Target, the DUF4351 domain-containing protein from Nocardia (possibly a single domain of it): MIDQLEPQAREAVVITFEQLVARGEARGEARARVETLLRLLGRKFGEVSEGVGERVRGASVVELDRWIDQVLTATSVEDVLR

Starting antibody Fv, with heavy (HC) and light (LC) chains each numbered sequentially: VH: EVQLVESGGGLIQPGGSLRLSCVVSGFTLSDYALSWIRQAPGKGLEWVSVIYVDDGTKYADSVKGRFTISRDSSQNTLYLQMNSLRAEDTAVYYCARGSFPLDAWGQGTLVTVSS VL: DIQMTQSPSPLSASVGDRVTITCQASQDIKKYLNWYQQKPGKAPKLLIHDATSLQAGVPSRFSGSGSGTDFTFTISSLQPEDIATYYCQQNHKAPYTFGGGTKVEIK

Folding the sequences together gives this model.
């Protein structure tokens, strides 16, 4: 299919595909961060309340990365989310 | 420099539809939760909706089923699709970055729903 | 839904006064409360998040305290530029409701 396209059209298709993959990877990484943090909180501290779940989902990617690192040393959920 | 700019407000009859846009710059749209807040003329702030980093959404009961929040990261734009508009939806609509807290705000766009 | 009740509204004070605004939640919201300032014709500006945490660039005369259901916002020495409406907002559980606002005026 792609081999039958004109050279400029093939390049445009490849660029579009790369943009879609990059977009999917970024979105997937954010979702994975939320899922990872919720799993870590649950394993270390037990049940994660609805409020904590919403707090985690409402965080920025930078905050999620910081909180994931903080799970290692924190003594409570509140300490992780500082 | 973080900026959020709303557009798409205007005068509409009850039962009508509008789509608001919020174009962002100075940050990556997909890295943050994004929210819509509204303020009726002379009234206080009312939370409307959020889209989380995982694309989950929440809505105020007063708009649930009528409004849809969405975003397009390739265009750096947050949207609010507003259907079945009512007079009580008349307000300035703000987009804001975040949820916990709302740390950057646009200047708002006015939606007037009137016969 | 969690109801947020602000008082007083309105509030009149003199320059230099200590100003205190309270916010009550209808249920336990832990520390998940923010304070915003809105000047006429402008978008709100975040001052305090998580009950007590001051945003960067916000003057130290602003402070917040409280947890659970009772929260306090204080301006230690009111300045002319602090004339605005102040709102609390809970972030514990959606819908993330705002208080009714407190308009601070100069006597």
């Amino acid at each position: 299919m792609i081999d039958q396209l004109e050279p400029q059209a093939r390049e445009a298709v490849v660029i579009t595909f790369e943009q879609l993959v990059a977009r999917g990877e970024a979105r997937g990484e954010a979702r994975a961060r939320v899922e990872t943090l919720l799993r870590l909180l649950g394993r270390k501290f037990g049940e994660v309340s609805e409020g904590v779940g919403e707090r985690v989902r409402g965080a920025s990617v930078v905050e999620l990365d910081r909180w994931i690192d903080q799970v290692l040393t924190a003594t409570s959920v509140e300490d992780v989310l500082r | 420099e973080v900026q959020l700019v709303e557009s798409g407000g205007g005068l509409i009859q009850p039962g009508g539809s509008l789509r608001l846009s919020c174009v962002v710059s100075g940050f990556t749209l997909s890295d943050y939760a994004l929210s819509w807040i509204r303020q009726a003329p002379g009234k206080g702030l009312e939370w409307v909706s959020v889209i989380y980093v995982d694309d989950g959404t929440k809505y105020a009961d007063s708009v649930k089923g009528r409004f849809t929040i969405s975003r397009d990261s390739s265009q750096n734009t947050l949207y609010l699709q507003m259907n079945s508009l009512r007079a009580e939806d008349t307000a300035v609509y703000y987009c804001a970055r975040g949820s916990f807290p709302l740390d950057a705000w646009g200047q708002g766009t006015l939606v007037t729903v009137s016969s | 839904d969690i109801q947020m009740t602000q008082s007083p509204s309105p509030l009149s004070a003199s320059v230099g006064d200590r100003v205190t605004i309270t916010c009550q939640a209808s249920q336990d919201i832990k520390k998940y409360l923010n304070w915003y300032q809105q000047k006429p014709g402008k978008a709100p500006k975040l001052l305090i998040h998580d009950a007590t945490s001051l945003q960067a660039g916000v003057p130290s005369r602003f402070s917040g305290s409280g947890s659970g259901t009772d929260f306090t916002f204080t301006i230690s020495s009111l300045q002319p530029e602090d004339i605005a409406t102040y709102y609390c907002q809970q972030n514990h559980k959606a819908p993330y409701t705002f208080g009714g606002g407190t308009k601070v005026e100069i006597k």

All structures and outcomes here came from computational prediction, not from laboratory measurement.

## Trial 1: LC K30E

LC K30E outperformed the starting design in silico. The CDR-L1 lysine had made no stable contact, whereas glutamate formed a hydrogen bond with target S49, a loop residue whose hydroxyl suits a carboxylate partner. LC Y32 and H92 also settled against target G51, and LC K93 against target E50, although HC D54 and F100 lost some packing. The gain probably came from better anchoring along this stretch of the target. This variant became the reference.

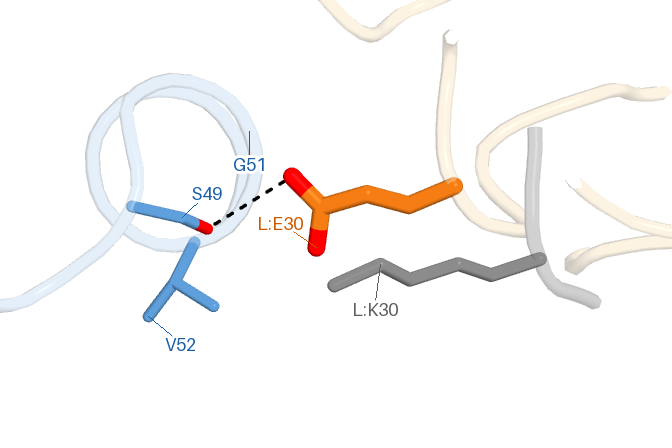
LC K30E near target S49, G51 and V52, with the old side chain in gray, the new one in orange and target residues in blue. Each close-up shows one of several predicted models, with close polar atoms joined by dashes; the text counts only contacts that most of the models share.

## Trial 2: LC Y32R

With LC Y32R, predicted affinity decreased relative to the reference. The CDR-L1 tyrosine had lain against target G51 and R55. Arginine still reached R55 but lost G51, and it put a positive charge beside another, which was probably unfavorable. The LC E30 hydrogen bond to target S49 and a salt bridge between LC K31 and target E78 also disappeared.

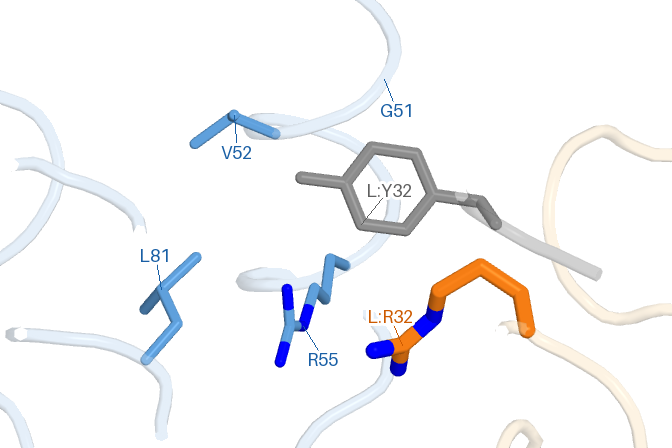
LC Y32R with target G51, V52, R55 and L81.

## Trial 3: LC K93D

The replacement LC K93D was predicted to be damaging. In CDR-L3, lysine had rested against target E50 and formed a salt bridge with it. Aspartate kept the touch but placed a negative charge near target E50 and E54. Trading attraction for repulsion likely explained the loss, which a new hydrogen bond from HC Y52 to target E54 did not offset.

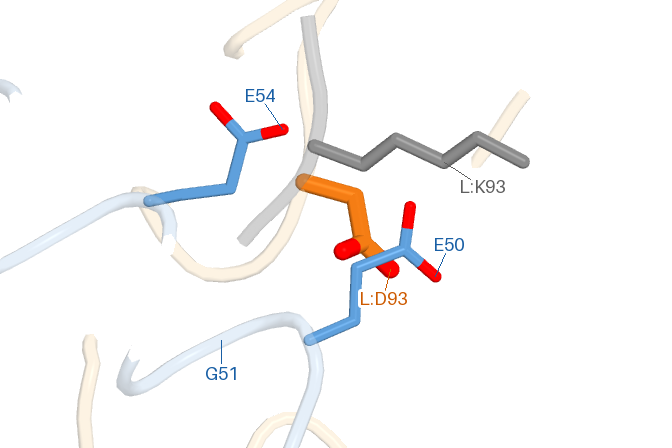
LC K93D with target E50, G51 and E54.

## Trial 4: LC Y96H

LC Y96H scored about level with the reference. Histidine at this CDR-L3 position preserved the tyrosine's hydrogen bond to target E54, though not its packing. Elsewhere, hydrogen bonds appeared from HC Y52 to target E54 and from LC H92 to the backbone of target G51, while HC K58 lost a salt bridge to target E54. Either ring seemed an adequate donor, and the reference kept tyrosine.

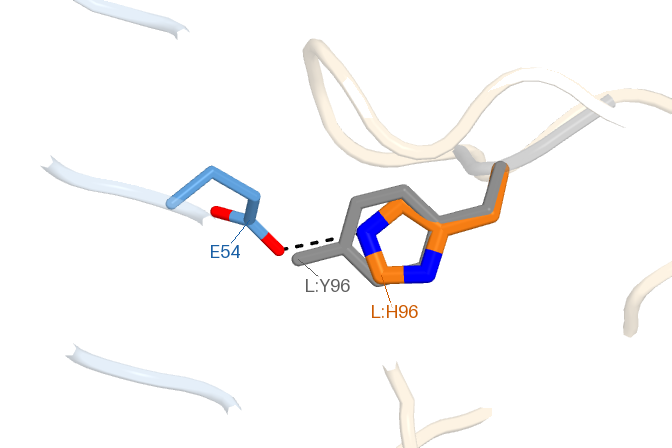
LC Y96H with target E54.

## Trial 5: LC E30N

LC E30N underperformed the reference in silico. Asparagine can form hydrogen bonds, yet it did not keep the one to target S49 or find another lasting partner. LC Y32 and H92 also came away from target G51, reversing gains that had arrived with glutamate. The position appeared to need glutamate's reach, its charge or both.

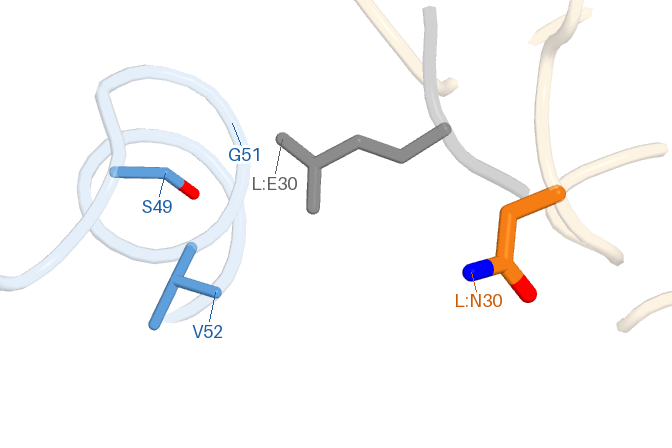
LC E30N with target S49, G51 and V52.

## Trial 6: LC Y32V

Predicted affinity fell with LC Y32V. Valine made no persistent contact where tyrosine had covered target G51 and R55, and the salt bridge from LC K31 to target E78 was lost as well. A short, branched hydrophobic side chain apparently could not span the distance that the ring had bridged.

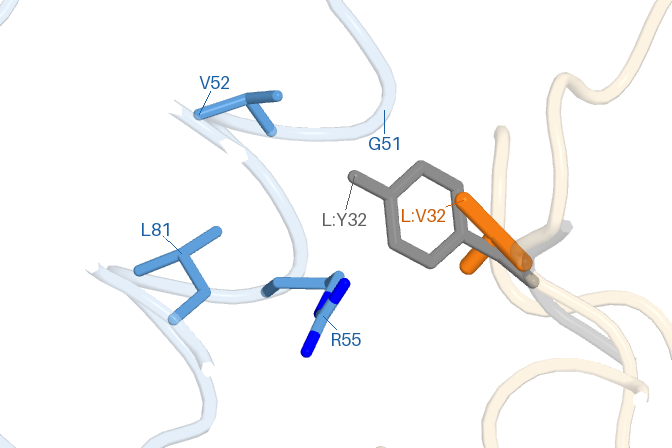
LC Y32V with target G51, V52, R55 and L81.

## Trial 7: LC Y32E

LC Y32E scored far below the reference. Glutamate lay against target R55 and formed a salt bridge with it, but gave up the contact with target G51. LC E30, K31 and H92 lost their respective contacts with target S49, E78 and G51. Since both charges had now fared worse than tyrosine, the ring's shape probably mattered more here than pairing with the arginine.

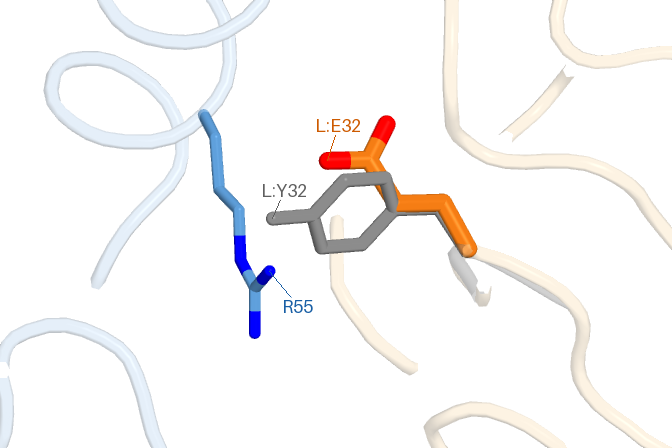
LC Y32E with target R55, the old binder superimposed on the new pose.

## Trial 8: HC A33N

HC A33N was predicted to be severely damaging. The CDR-H1 alanine had only grazed target G58, and with asparagine the complex could not be placed with confidence, leaving no new contacts to interpret. One possibility was crowding: a glycine lets a binder approach the target backbone closely, which may leave little room for a larger polar group.

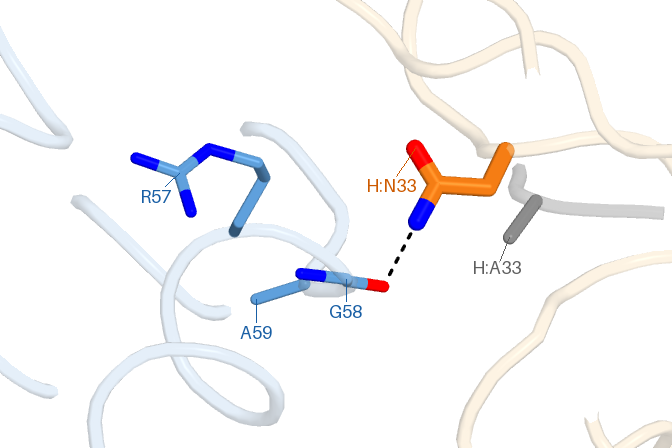
HC A33N with target R57, G58 and A59.

## Trial 9: HC S99D

In silico, HC S99D underperformed the reference. Serine in CDR-H3 had made only slight contact with target G58, and aspartate pressed against it more fully. HC D55 also gained a salt bridge with target R27. These additions did not account for the decline, though glycine offers a carboxylate no side-chain partner and the extra bulk may have fitted poorly.

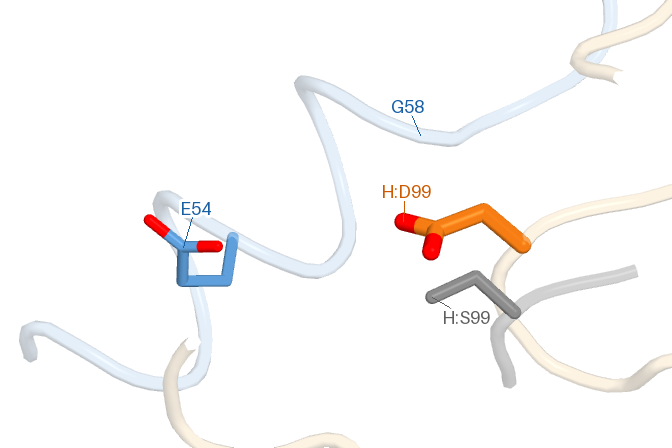
HC S99D with target E54 and G58.

## Trial 10: LC Y32T

The LC Y32T variant scored below the reference. Threonine, like valine, held no lasting contact with the target, so keeping a hydroxyl was no substitute for the tyrosine. No other contacts were lost this time, which pointed more directly to the ring's cover of target G51 and R55 as the valuable feature.

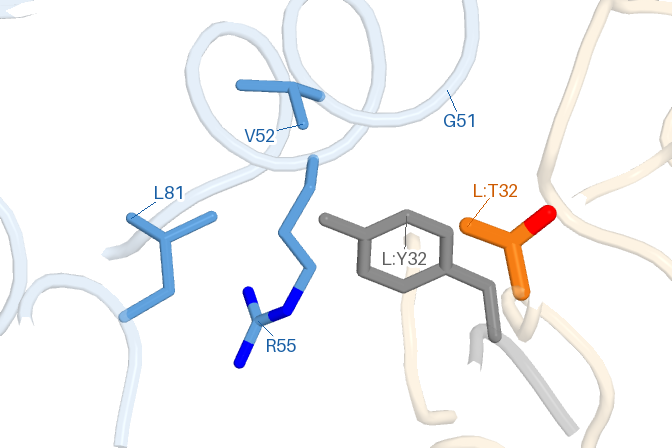
LC Y32T with target G51, V52, R55 and L81.

## Trial 11: HC Y52T

Predicted affinity decreased sharply with HC Y52T. The CDR-H2 tyrosine had stretched across target R57 and G58, while threonine touched only R57. HC F100 picked up contact with target G58, and LC K31 came near the like-charged target R82. As at LC position 32, a broad ring seemed well suited to the flat patch that a glycine leaves near an arginine.

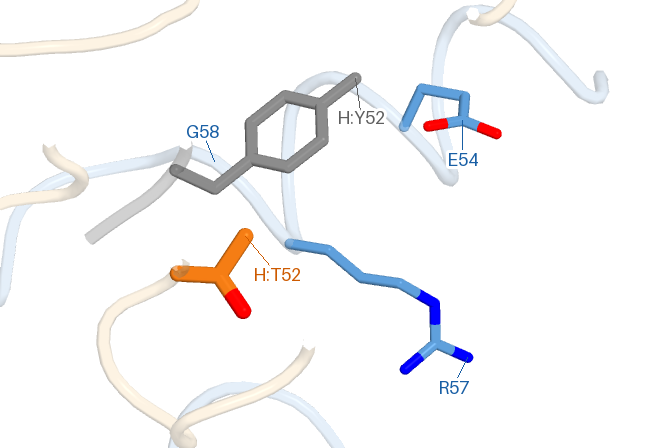
HC Y52T with target E54, R57 and G58.

## Trial 12: HC S99T

HC S99T was predicted to be damaging. Threonine, with its added methyl group, made fuller contact with target G58 than serine had, and HC F100 gained packing against target E54 and G58. Again, more contact did not bring a better outcome. Because a neutral and a charged replacement had both lost ground, limited space was a plausible shared cause.

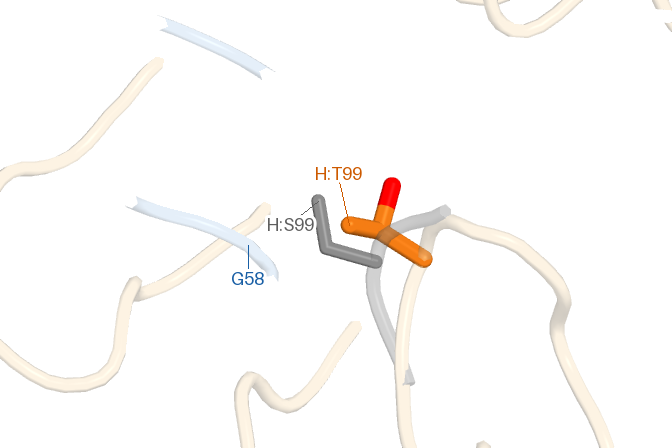
HC S99T with target G58.

## Trial 13: LC A94S

LC A94S was predicted to be tolerated, with no clear gain. Alanine and serine alike only brushed target E54 from CDR-L3, and the added hydroxyl formed no hydrogen bond to it. HC K58 lost its salt bridge to that glutamate at no evident cost. The reference retained alanine.

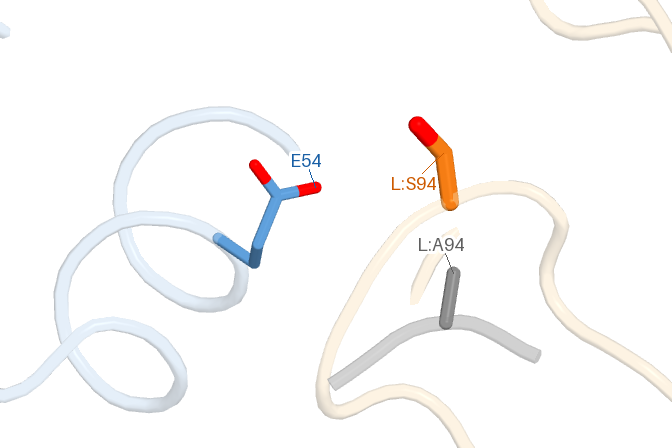
LC A94S with target E54.

## Trial 14: LC N91K

LC N91K scored below the reference. Both asparagine and lysine stayed at the fringe of target E54, and the new positive charge made no salt bridge with it. The interface contacts did not explain the decrease; a long, charged side chain may simply have sat less well within CDR-L3.

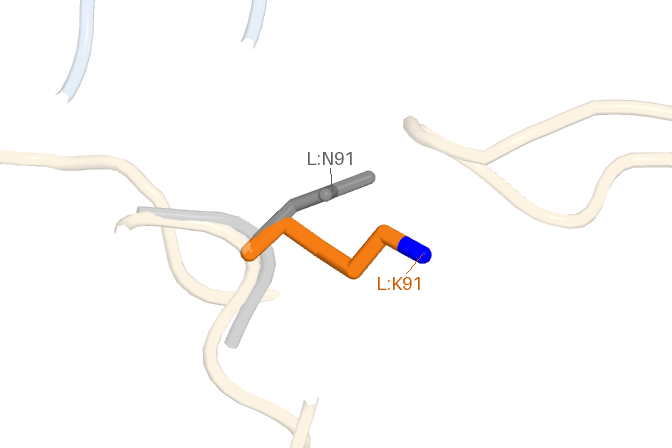
LC N91K, with no target residue close enough to be drawn.

## Trial 15: HC F100L

Predicted affinity was essentially unchanged by HC F100L. The CDR-H3 phenylalanine had leaned on target R55, and leucine kept that contact while also touching target E54. An aromatic ring therefore seemed unnecessary at this position. The replacement was not carried forward.

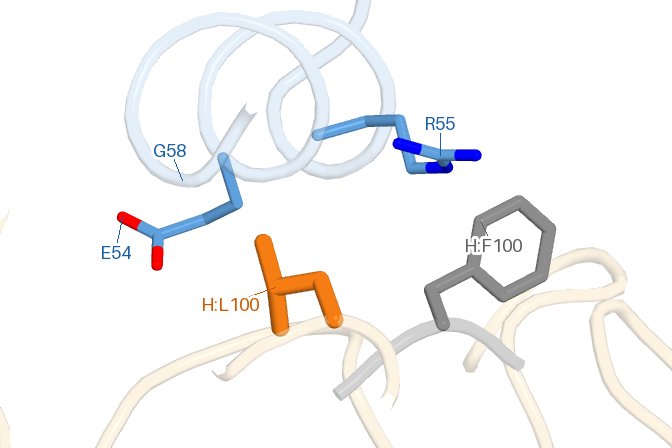
HC F100L with target E54, R55 and G58.

## Trial 16: HC F100D

HC F100D was predicted to be advantageous. Aspartate exchanged the phenylalanine's nonpolar contact with target R55 for a salt bridge. HC D55 gained contact with target R27, while LC K31 lost its salt bridge to target E78. Since leucine had made little difference, charge pairing was the likely benefit. Unlike LC Y32E, this replacement supplied an acid to target R55 while leaving the tyrosine over target G51. The variant became the reference.

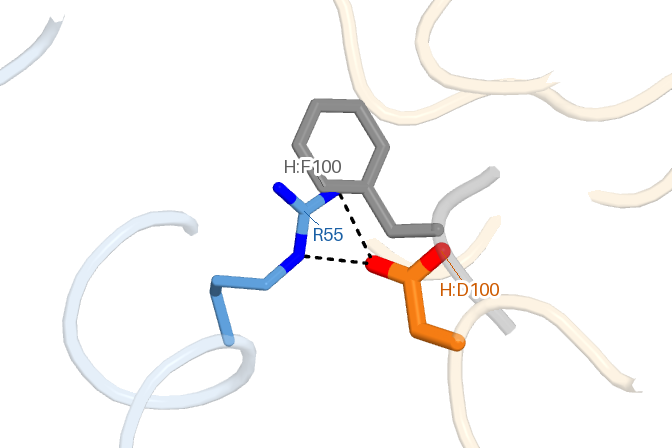
HC F100D with target R55.

## Trial 17: LC Y96H

Tested on the reference that now carried HC D100, LC Y96H was again predicted to be tolerated, without improvement. Histidine kept the hydrogen bond to target E54 and this time also lay against it. HC Y52 gained a hydrogen bond to the same glutamate, and HC S99 moved into contact with target G58. The preserved donor seemed to be what counted, and tyrosine stayed.

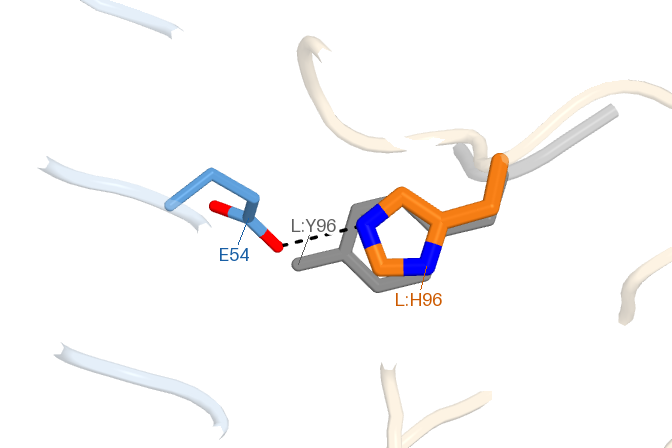
LC Y96H with target E54.

## Final design

The best design combined LC K30E/HC F100D. It far outperformed the starting design in silico, and its interface was predicted with confidence.

Final sequence: VH: EVQLVESGGGLIQPGGSLRLSCVVSGFTLSDYALSWIRQAPGKGLEWVSVIYVDDGTKYADSVKGRFTISRDSSQNTLYLQMNSLRAEDTAVYYCARGSDPLDAWGQGTLVTVSS VL: DIQMTQSPSPLSASVGDRVTITCQASQDIEKYLNWYQQKPGKAPKLLIHDATSLQAGVPSRFSGSGSGTDFTFTISSLQPEDIATYYCQQNHKAPYTFGGGTKVEIK

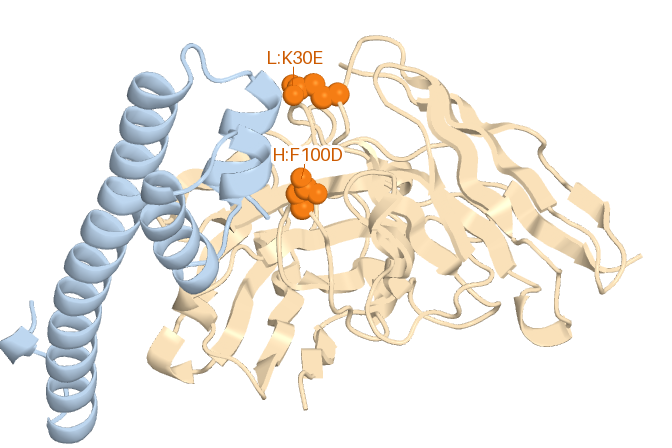
The whole final complex, with the target in pale blue, the binder in pale orange and the side chains that differ from the start as orange spheres.

## What the predictions favored

The modelled interface centered on the target stretch from S49 to V61. Its charged and polar residues favored complementary partners: glutamate at LC 30 for target S49, lysine at LC 93 for target E50, a hydrogen-bond donor such as tyrosine or histidine at LC 96 for target E54, and aspartate at HC 100 for target R55. LC D50 also paired with target R55, and HC D31 made a backbone hydrogen bond with target V61, but neither was varied.

The target's helical glycines favored broad rings, with LC Y32 covering target G51 and R55, and HC Y52 covering target R57 and G58. Beside target G58, the predictions preferred the small HC A33 and S99.

Changes to avoid were giving up either of those tyrosines, even for a salt bridge, enlarging HC 33 or 99, placing an acid at LC 93 near target E50 and E54, and introducing lysine at LC 91. Added charge was predicted to help where it found a partner without displacing a useful ring.